# Designing a minibinder for a Methanomicrobia peptidase A2 protein

The target is a peptidase A2 domain-containing protein from Methanomicrobia.

Target sequence: MGRVFREVKIRSNIGEDEVRALFDTGASRTFIRNDIAKKIGSLVELRRPRIATLGDGENKIKIKEGIFLEISLDDYVISTDADVSDKLAHELIIGASTMQEWGIVVDAESEKVVIKERKTSFELV

Starting binder sequence: SVEARIERILVDLKERRVKFYLEGRTPDGKIRLHPTTVEGDPAEILADREAVVEEFRRRLEAFQ

Folding the sequences together gives this model.
């Protein structure tokens, strides 16, 4: 249920754009709409296509391509891979895996996105 | 001047890889967060971790 919109600058190997990003804790991965992705970067074919479920839990889309992104959020620039799809209503969806990875917290009540201080660590998996 | 460090290390002995979470600080005041995974023997990868940091620093410097 955590959904917040923010304007962000994104960049890849060809160019950059400012987009309205949806921070969505219900989406497991980060997705970018195909038209935006093609404008700023080179698409990379995935070795194996994957099935992704959008944040509503009902719509499944096939993902065949990805793109490298740098996302500017406040003083941070975050590197991540994003799944590319032409089936998105939103320009960019930042999902749970990216948010957990970097301590990005969504407060739907205040409609704010903050990056928490991350703890230095060494972990075995 | 560009500064870089390892923020976090995740070692996967079974899959034989190490994931480094890198943090760079650039003169424009930005904090750059970059994950990188190195495949291979974790002991050898960790022994050479400063090379990972230096490559990241070099790329940030070139990007400026």
């Amino acid at each position: 249920m955590g959904r917040v919109f923010r304007e962000v600058k994104i960049r890849s190997n060809i160019g950059e754009d400012e987009v309205r990003a949806l921070f969505d804790t219900g989406a497991s991965r980060t997705f970018i709409r195909n038209d935006i992705a093609k404008k700023i970067g080179s698409l990379v074919e995935l070795r194996r296509p994957r099935i992704a479920t959008l944040g509503d839990g009902e719509n499944k889309i096939k993902i065949k391509e990805g793109i490298f992104l740098e996302i500017s959020l406040d003083d941070y620039v975050i590197s991540t891979d994003a799944d590319v799809s032409d089936k998105l209503a939103h320009e960019l969806i930042i999902g749970a895996s990216t948010m957990q990875e970097w301590g990005i917290v969504v407060d739907a009540e205040s409609e704010k996105v903050v990056i928490k201080e991350r703890k230095t660590s060494f972990e075995l998996v | 001047s560009v500064e870089a460090r390892i923020e976090r290390i995740l070692v996967d002995l079974k899959e034989r890889r190490v994931k480094f979470y890198l943090e760079g600080r650039t003169p424009d005041g930005k904090i750059r967060l970059h994950p990188t995974t190195v495949e291979g023997d974790p002991a050898e990868i960790l022994a050479d971790r400063e090379a990972v940091v230096e490559e990241f620093r070099r790329r940030l410097e070139a990007f400026q």

Nothing here is measured in a laboratory: all structures and effects on binding are computed predictions.

## The binder's strands and a connecting loop

What happens when binder Asp28, in the loop between the second and third strands, changes to Ser?

Result: Predicted affinity falls sharply from that of the starting design, which remains the running best. Asp28 has no lasting contact with the target, yet the candidate cannot be placed reliably. The contacts do not explain this loss.

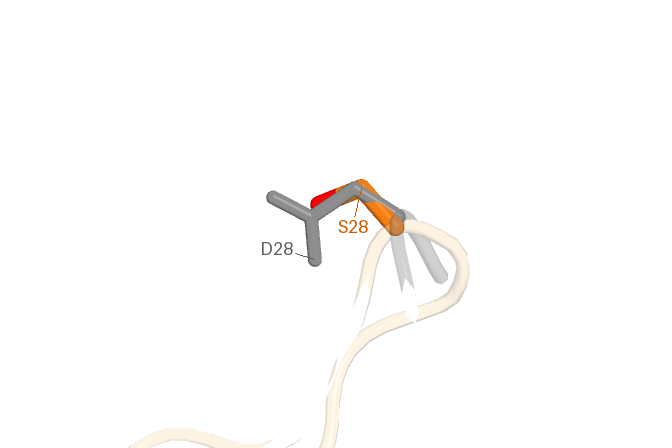
Asp28 to Ser, overlaid on the earlier pose, with the old side chain gray and the new one orange; target residues, blue in close-ups, are too distant to appear. These views use one predicted model apiece and draw its polar contacts as dashes; only those that persist from model to model count as bonds in the text.

How does the binder fare with Leu22 to Met in its second strand and Arg32 to Tyr in its third?

Result: This candidate is expected to be a weaker binder than the running best. Leu22 grazes target Trp102, whereas Met has no stable contact. Tyr rests against target Val77 as Arg does, but binder Lys30 loses its contacts with target Asp74, Asp75 and Val77. This candidate alone cannot separate the two substitutions.

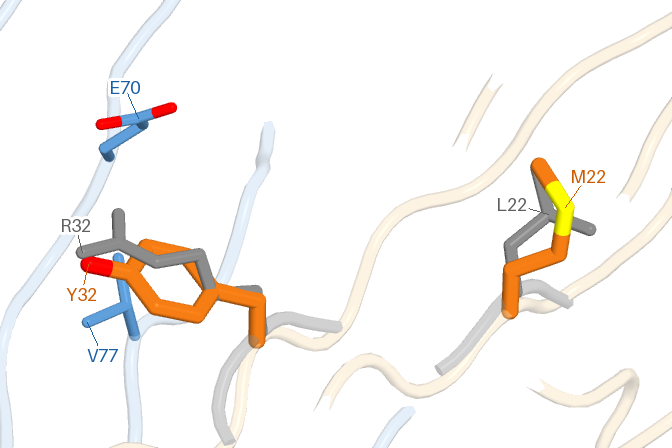
Arg32 to Tyr and Leu22 to Met, with target Glu70 and Val77.

What follows from Arg5 to Asn in the binder's first strand, with Leu33 to Gln in its third?

Result: The modelled interaction gets much weaker, and no dependable complex emerges. Arg5 only brushes target Thr120. Leu33 nestles against target Tyr76, Ile78, Trp102 and Arg118, while its backbone pairs with target Val77 and Ser79. A polar amide probably suits that largely hydrophobic patch poorly, although neither substitution is isolated.

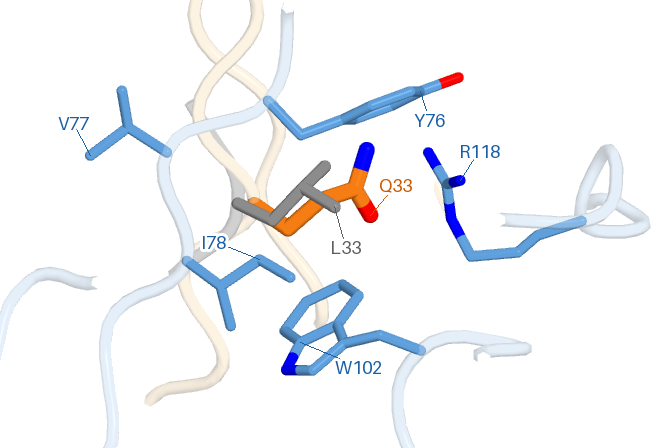
Leu33 to Gln, overlaid on the earlier pose, with target Tyr76, Ile78, Trp102 and Arg118.

What about binder Leu33 to Phe, together with Arg8 to Asn in the first strand?

Result: Predicted affinity falls steeply, leaving the binding geometry uncertain. In the running best, Arg8 hydrogen-bonds to the backbone of target Glu101, which the shorter Asn may not reach. Phe is hydrophobic, but its rigid ring may not fit where Leu does. Either substitution could be responsible.

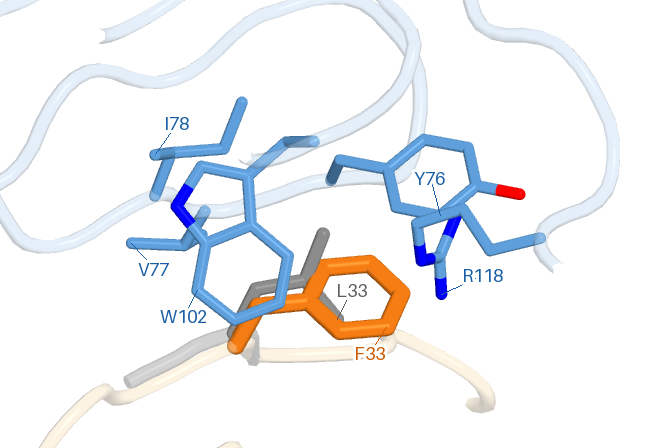
Leu33 to Phe, overlaid on the earlier pose, with target Tyr76, Ile78, Trp102 and Arg118.

And if binder Leu33 to Gln comes with Glu23 to Pro in the second strand?

Result: The candidate is expected to be a far weaker binder, with no reliable placement. Pro cannot keep Glu23's salt bridge to target Arg118, and it lacks the backbone NH used in strand pairing. Gln again brings polarity to the hydrophobic patch, so both may contribute.

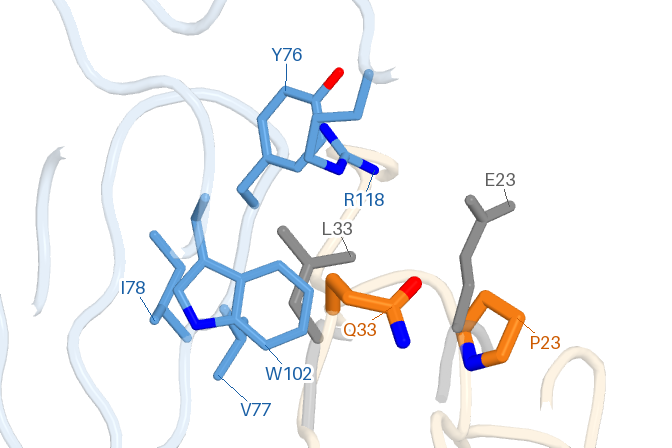
Leu33 to Gln and Glu23 to Pro, overlaid on the earlier pose, with target Tyr76, Ile78, Trp102 and Arg118.

## The target's tail and the surface around its Val77

What does Val11 to Ala do in the binder's first strand?

Result: The modelled interaction gets far weaker, and the bound arrangement becomes uncertain. Val11 lies against target Phe122 and Leu124 and forms backbone hydrogen bonds with target Glu123 and Val125. Ala offers less hydrophobic surface and favors strands less, which may undermine both packing and pairing.

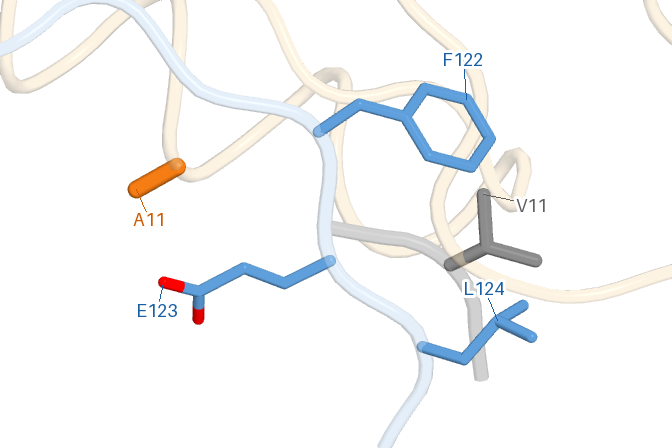
Val11 to Ala, overlaid on the earlier pose, with target Phe122, Glu123 and Leu124.

How does binder Arg32 to Tyr behave alone?

Result: Predicted affinity falls. Contact with target Val77 persists, but binder Lys30 loses its hydrogen bond to the backbone of target Asp74 and its packing against target Asp75. Binder Arg8 also ceases to sit near the like-charged target Arg118, apparently too little compensation. In this background, Tyr32 is unfavorable even without Met22.

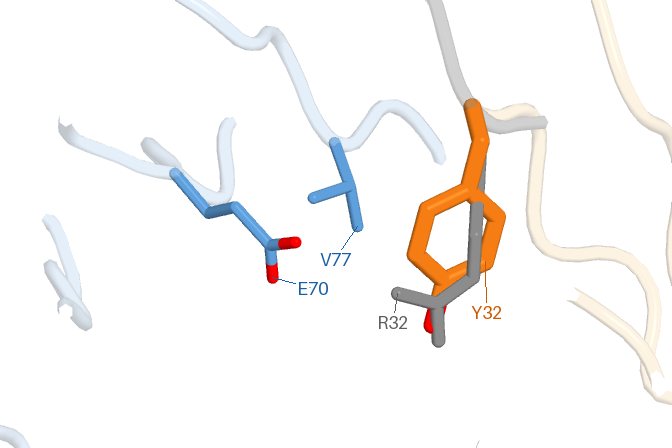
Arg32 to Tyr, with target Glu70 and Val77.

What if Phe63, near the end of the binder's helix, changes to Arg?

Result: A much weaker binder is expected, and its position on the target is unresolved. Phe63 only skims target Arg11 and Glu70, so its contacts explain little. Exchanging an aromatic ring for a charge might disturb the binder's own packing.

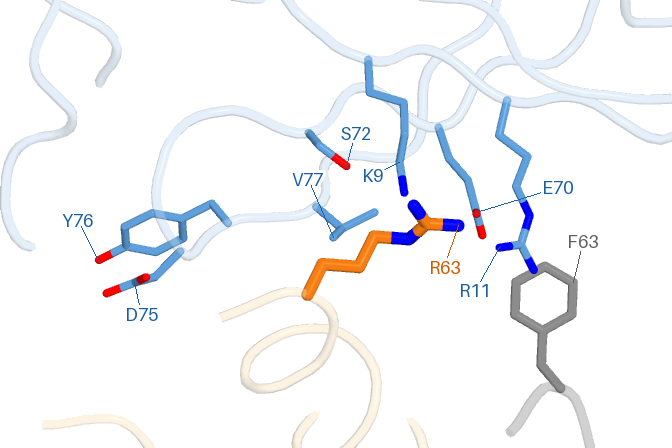
Phe63 to Arg, overlaid on the earlier pose, with target residues including Arg11, Glu70 and Val77.

What is the effect of binder Leu33 to Tyr by itself?

Result: Predicted affinity falls sharply, with no trustworthy bound structure. Here the loss belongs to position 33 alone. Together with the Gln and Phe candidates, it suggests that target Tyr76, Ile78 and Trp102 prefer a medium-sized aliphatic partner to a polar or aromatic one.

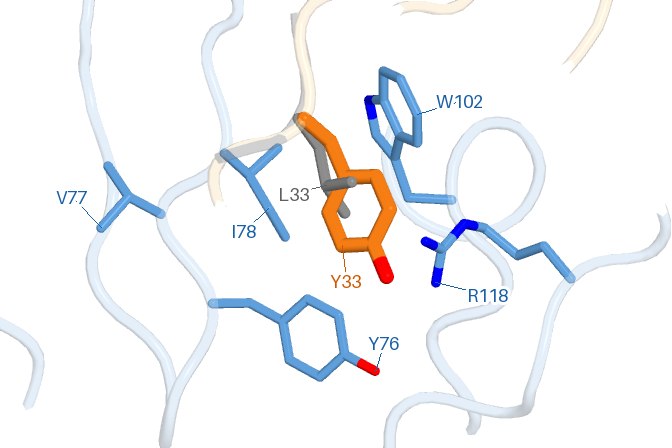
Leu33 to Tyr, overlaid on the earlier pose, with target Tyr76, Ile78, Trp102 and Arg118.

How does the binder respond to Arg32 to Lys?

Result: The modelled interaction gets much weaker, so the starting design is still the running best. Arg32 leans on target Val77, while the Lys candidate has no dependable placement. Keeping the positive charge is evidently not enough, but the contacts do not reveal why.

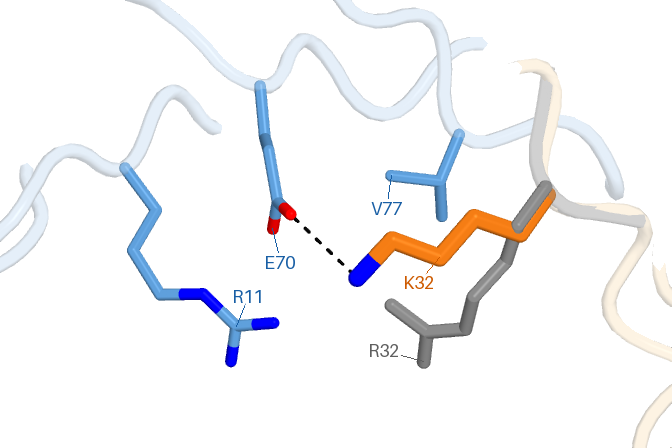
Arg32 to Lys, with target Arg11, Glu70 and Val77.

## The binder's first and third strands

What comes of Glu7 to Gln in the binder's first strand?

Result: Predicted affinity rises, and this candidate becomes the running best. Gln gives up the salt bridge to target Arg118 but still lies against it, keeps the backbone pairing with target Ser121, and reaches target Trp102.

Nearby, binder Arg5 gains a hydrogen bond to the backbone of target Arg118, the backbone of binder Ile6 bonds to target Thr120, and binder Arg8 forms a salt bridge with target Glu123. Binder Lys30 leaves target Val77. The neutral amide may let the whole strand settle more favorably, outweighing the lost charge pair.

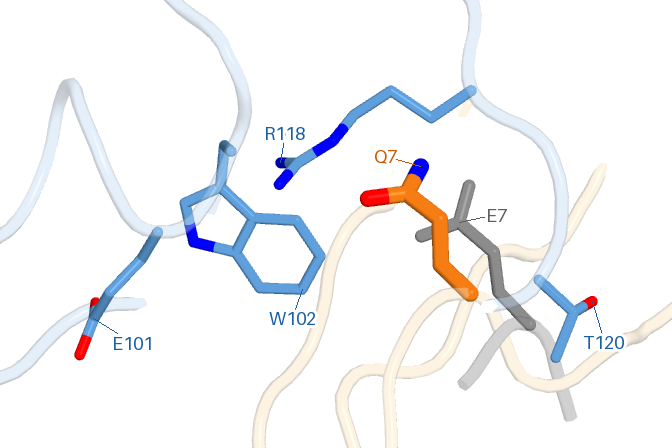
Glu7 to Gln, with target Glu101, Trp102, Arg118 and Thr120.

With Gln7 in place, what does binder Arg32 to Tyr do?

Result: The candidate is expected to be a stronger binder, and Tyr32 joins Gln7 in the running best. In this background, Arg32 sits close to the similarly charged target Arg11. Tyr removes that likely repulsion while staying against target Val77. The starting design lacks this close approach, which may be why the same substitution lowers predicted affinity there.

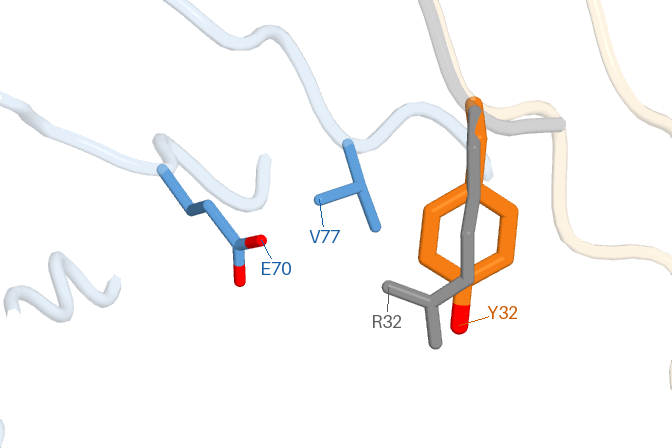
Arg32 to Tyr, with target Glu70 and Val77.

What happens with His34 to Thr, further along the binder's third strand?

Result: Predicted affinity falls far below that of the running best. Both side chains touch target Ser79, but only His hydrogen-bonds to it. Thr has a hydroxyl, yet is probably too short or differently oriented to make the same bond.

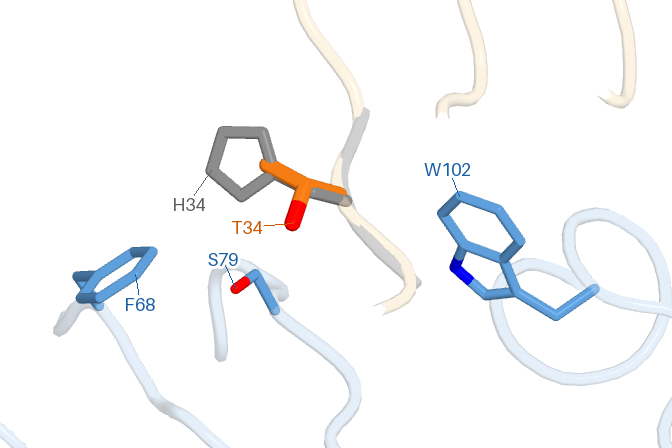
His34 to Thr, with target Phe68, Ser79 and Trp102.

How does Ile6 to Gln play out in the binder's first strand?

Result: The modelled interaction is about as strong as before, and the running best keeps Ile6. The backbone hydrogen bond to target Thr120 survives, although packing against that residue is lost. Binder Arg49 meets target Phe122 as binder Val11 and Leu46 lose touch with it, so gains and losses may offset each other.

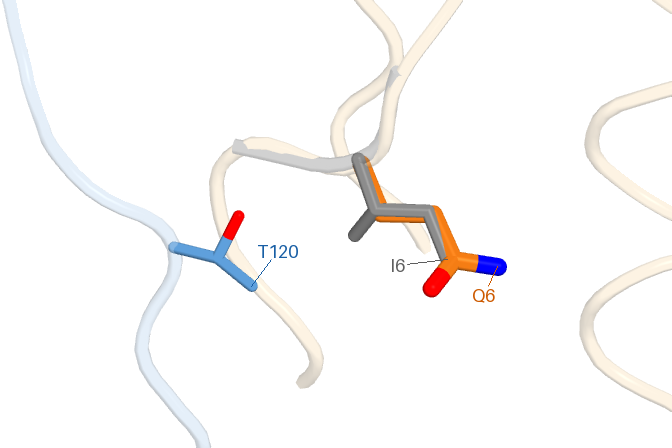
Ile6 to Gln, with target Thr120.

## Across the binder's sheet and helix

What do Glu23 to Arg in the binder's second strand and Glu55 to Arg in its helix do together?

Result: The modelled interaction gets stronger, and both substitutions enter the running best. By this stage Glu23 has no persistent target partner, whereas Arg23 lies against target Glu117 and forms a salt bridge with it. Binder Arg5 also gains a salt bridge to that glutamate and a hydrogen bond to target Thr120.

In exchange, binder Gln7 leaves target Trp102, and binder Arg8 loses its bond to the backbone of target Glu101. Position 55 makes no stable target contact with either side chain. Arg23 is thus the likelier contributor, but its effect is not isolated.

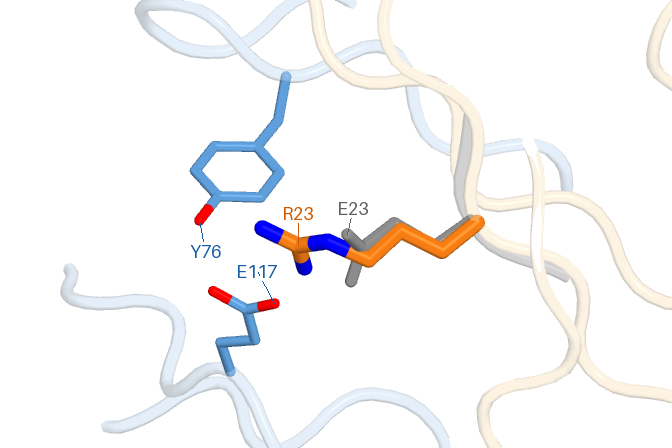
Glu23 to Arg, with target Tyr76 and Glu117.

What about Tyr21 to Leu in the binder's second strand, with Ile31 to Val in its third?

Result: This candidate is expected to be a far weaker binder, and it cannot be positioned with confidence. Tyr21 hydrogen-bonds to target Glu101 and rests against it and target Trp102. Ile31 touches target Tyr76 and pairs with the backbone of target Asp75 and Val77. Leu lacks the ring and hydroxyl, and Val has less reach than Ile, so either could matter.

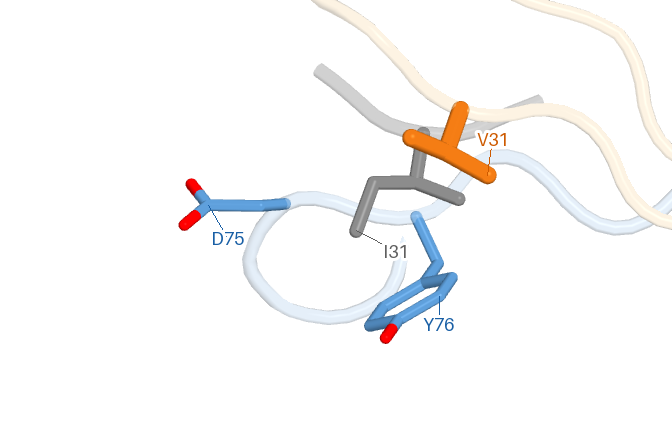
Ile31 to Val, overlaid on the earlier pose, with target Asp75 and Tyr76.

What follows from Glu39 to Asp in the binder's third strand?

Result: Predicted affinity is essentially unchanged, and the running best keeps Glu39. Neither residue holds a contact with the target, so shortening the side chain while keeping its charge plausibly matters little.

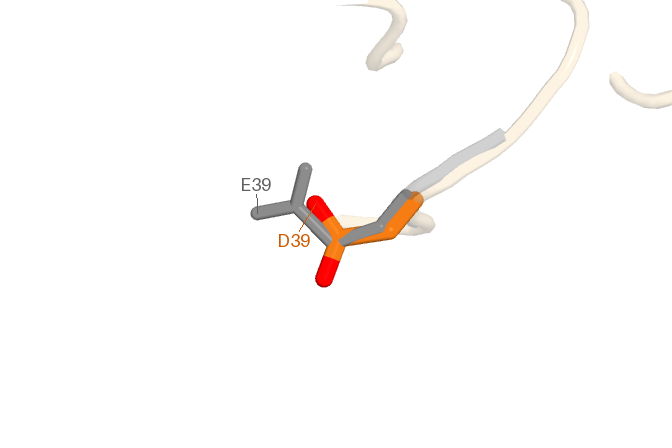
Glu39 to Asp, with no target residue near enough to be drawn.

## The whole interface

The best design overall carries Glu7 to Gln, Glu23 to Arg, Arg32 to Tyr and Glu55 to Arg. It is expected to be a much stronger binder than the starting design, and its interface is predicted with confidence.

Final binder sequence: SVEARIQRILVDLKERRVKFYLRGRTPDGKIYLHPTTVEGDPAEILADREAVVERFRRRLEAFQ

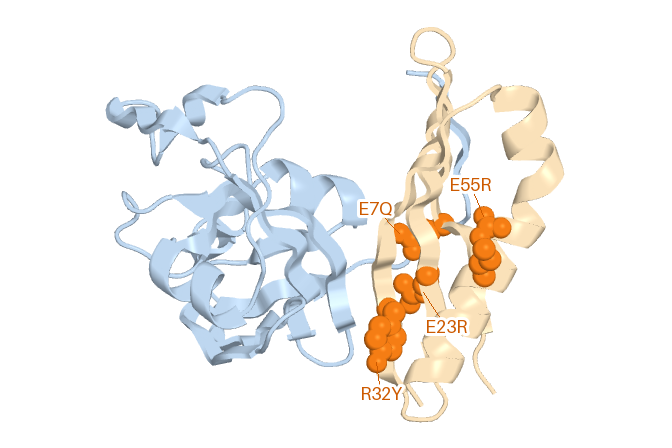
The whole final complex, with the target pale blue, the binder pale orange and the side chains that differ from the start as orange spheres.

## What this target wants from a binder

The predictions favor a sheet that pairs its backbone with two stretches of the target. Binder positions 7, 9 and 11 follow target Ser121 to Val125, while binder positions 31 and 33 follow target Asp75 to Ser79. Aliphatic side chains support these pairings: binder Ile9, Val11 and Leu46 gather around target Phe122, and binder Leu33 fits against target Tyr76, Ile78 and Trp102.

Around that core, the predictions favor binder His34 for its hydrogen bond to target Ser79. They also favor retaining the binder's aromatic Tyr21 and aliphatic Ile31, although these are only tested together. Neutral Gln is preferred to Glu at binder position 7, and Tyr at 32 is favored only once that Gln is present. In the final model, binder Arg5 and Arg23 meet target Glu117, binder Arg8 meets target Glu123, and binder Lys19 meets target Glu101.

The predictions argue against polar or aromatic replacements for binder Leu33, and against Ala at 11, Lys at 32 and Thr at 34. They also favor keeping binder Asp28 and Phe63, since a residue with little or no target contact is not necessarily free to change.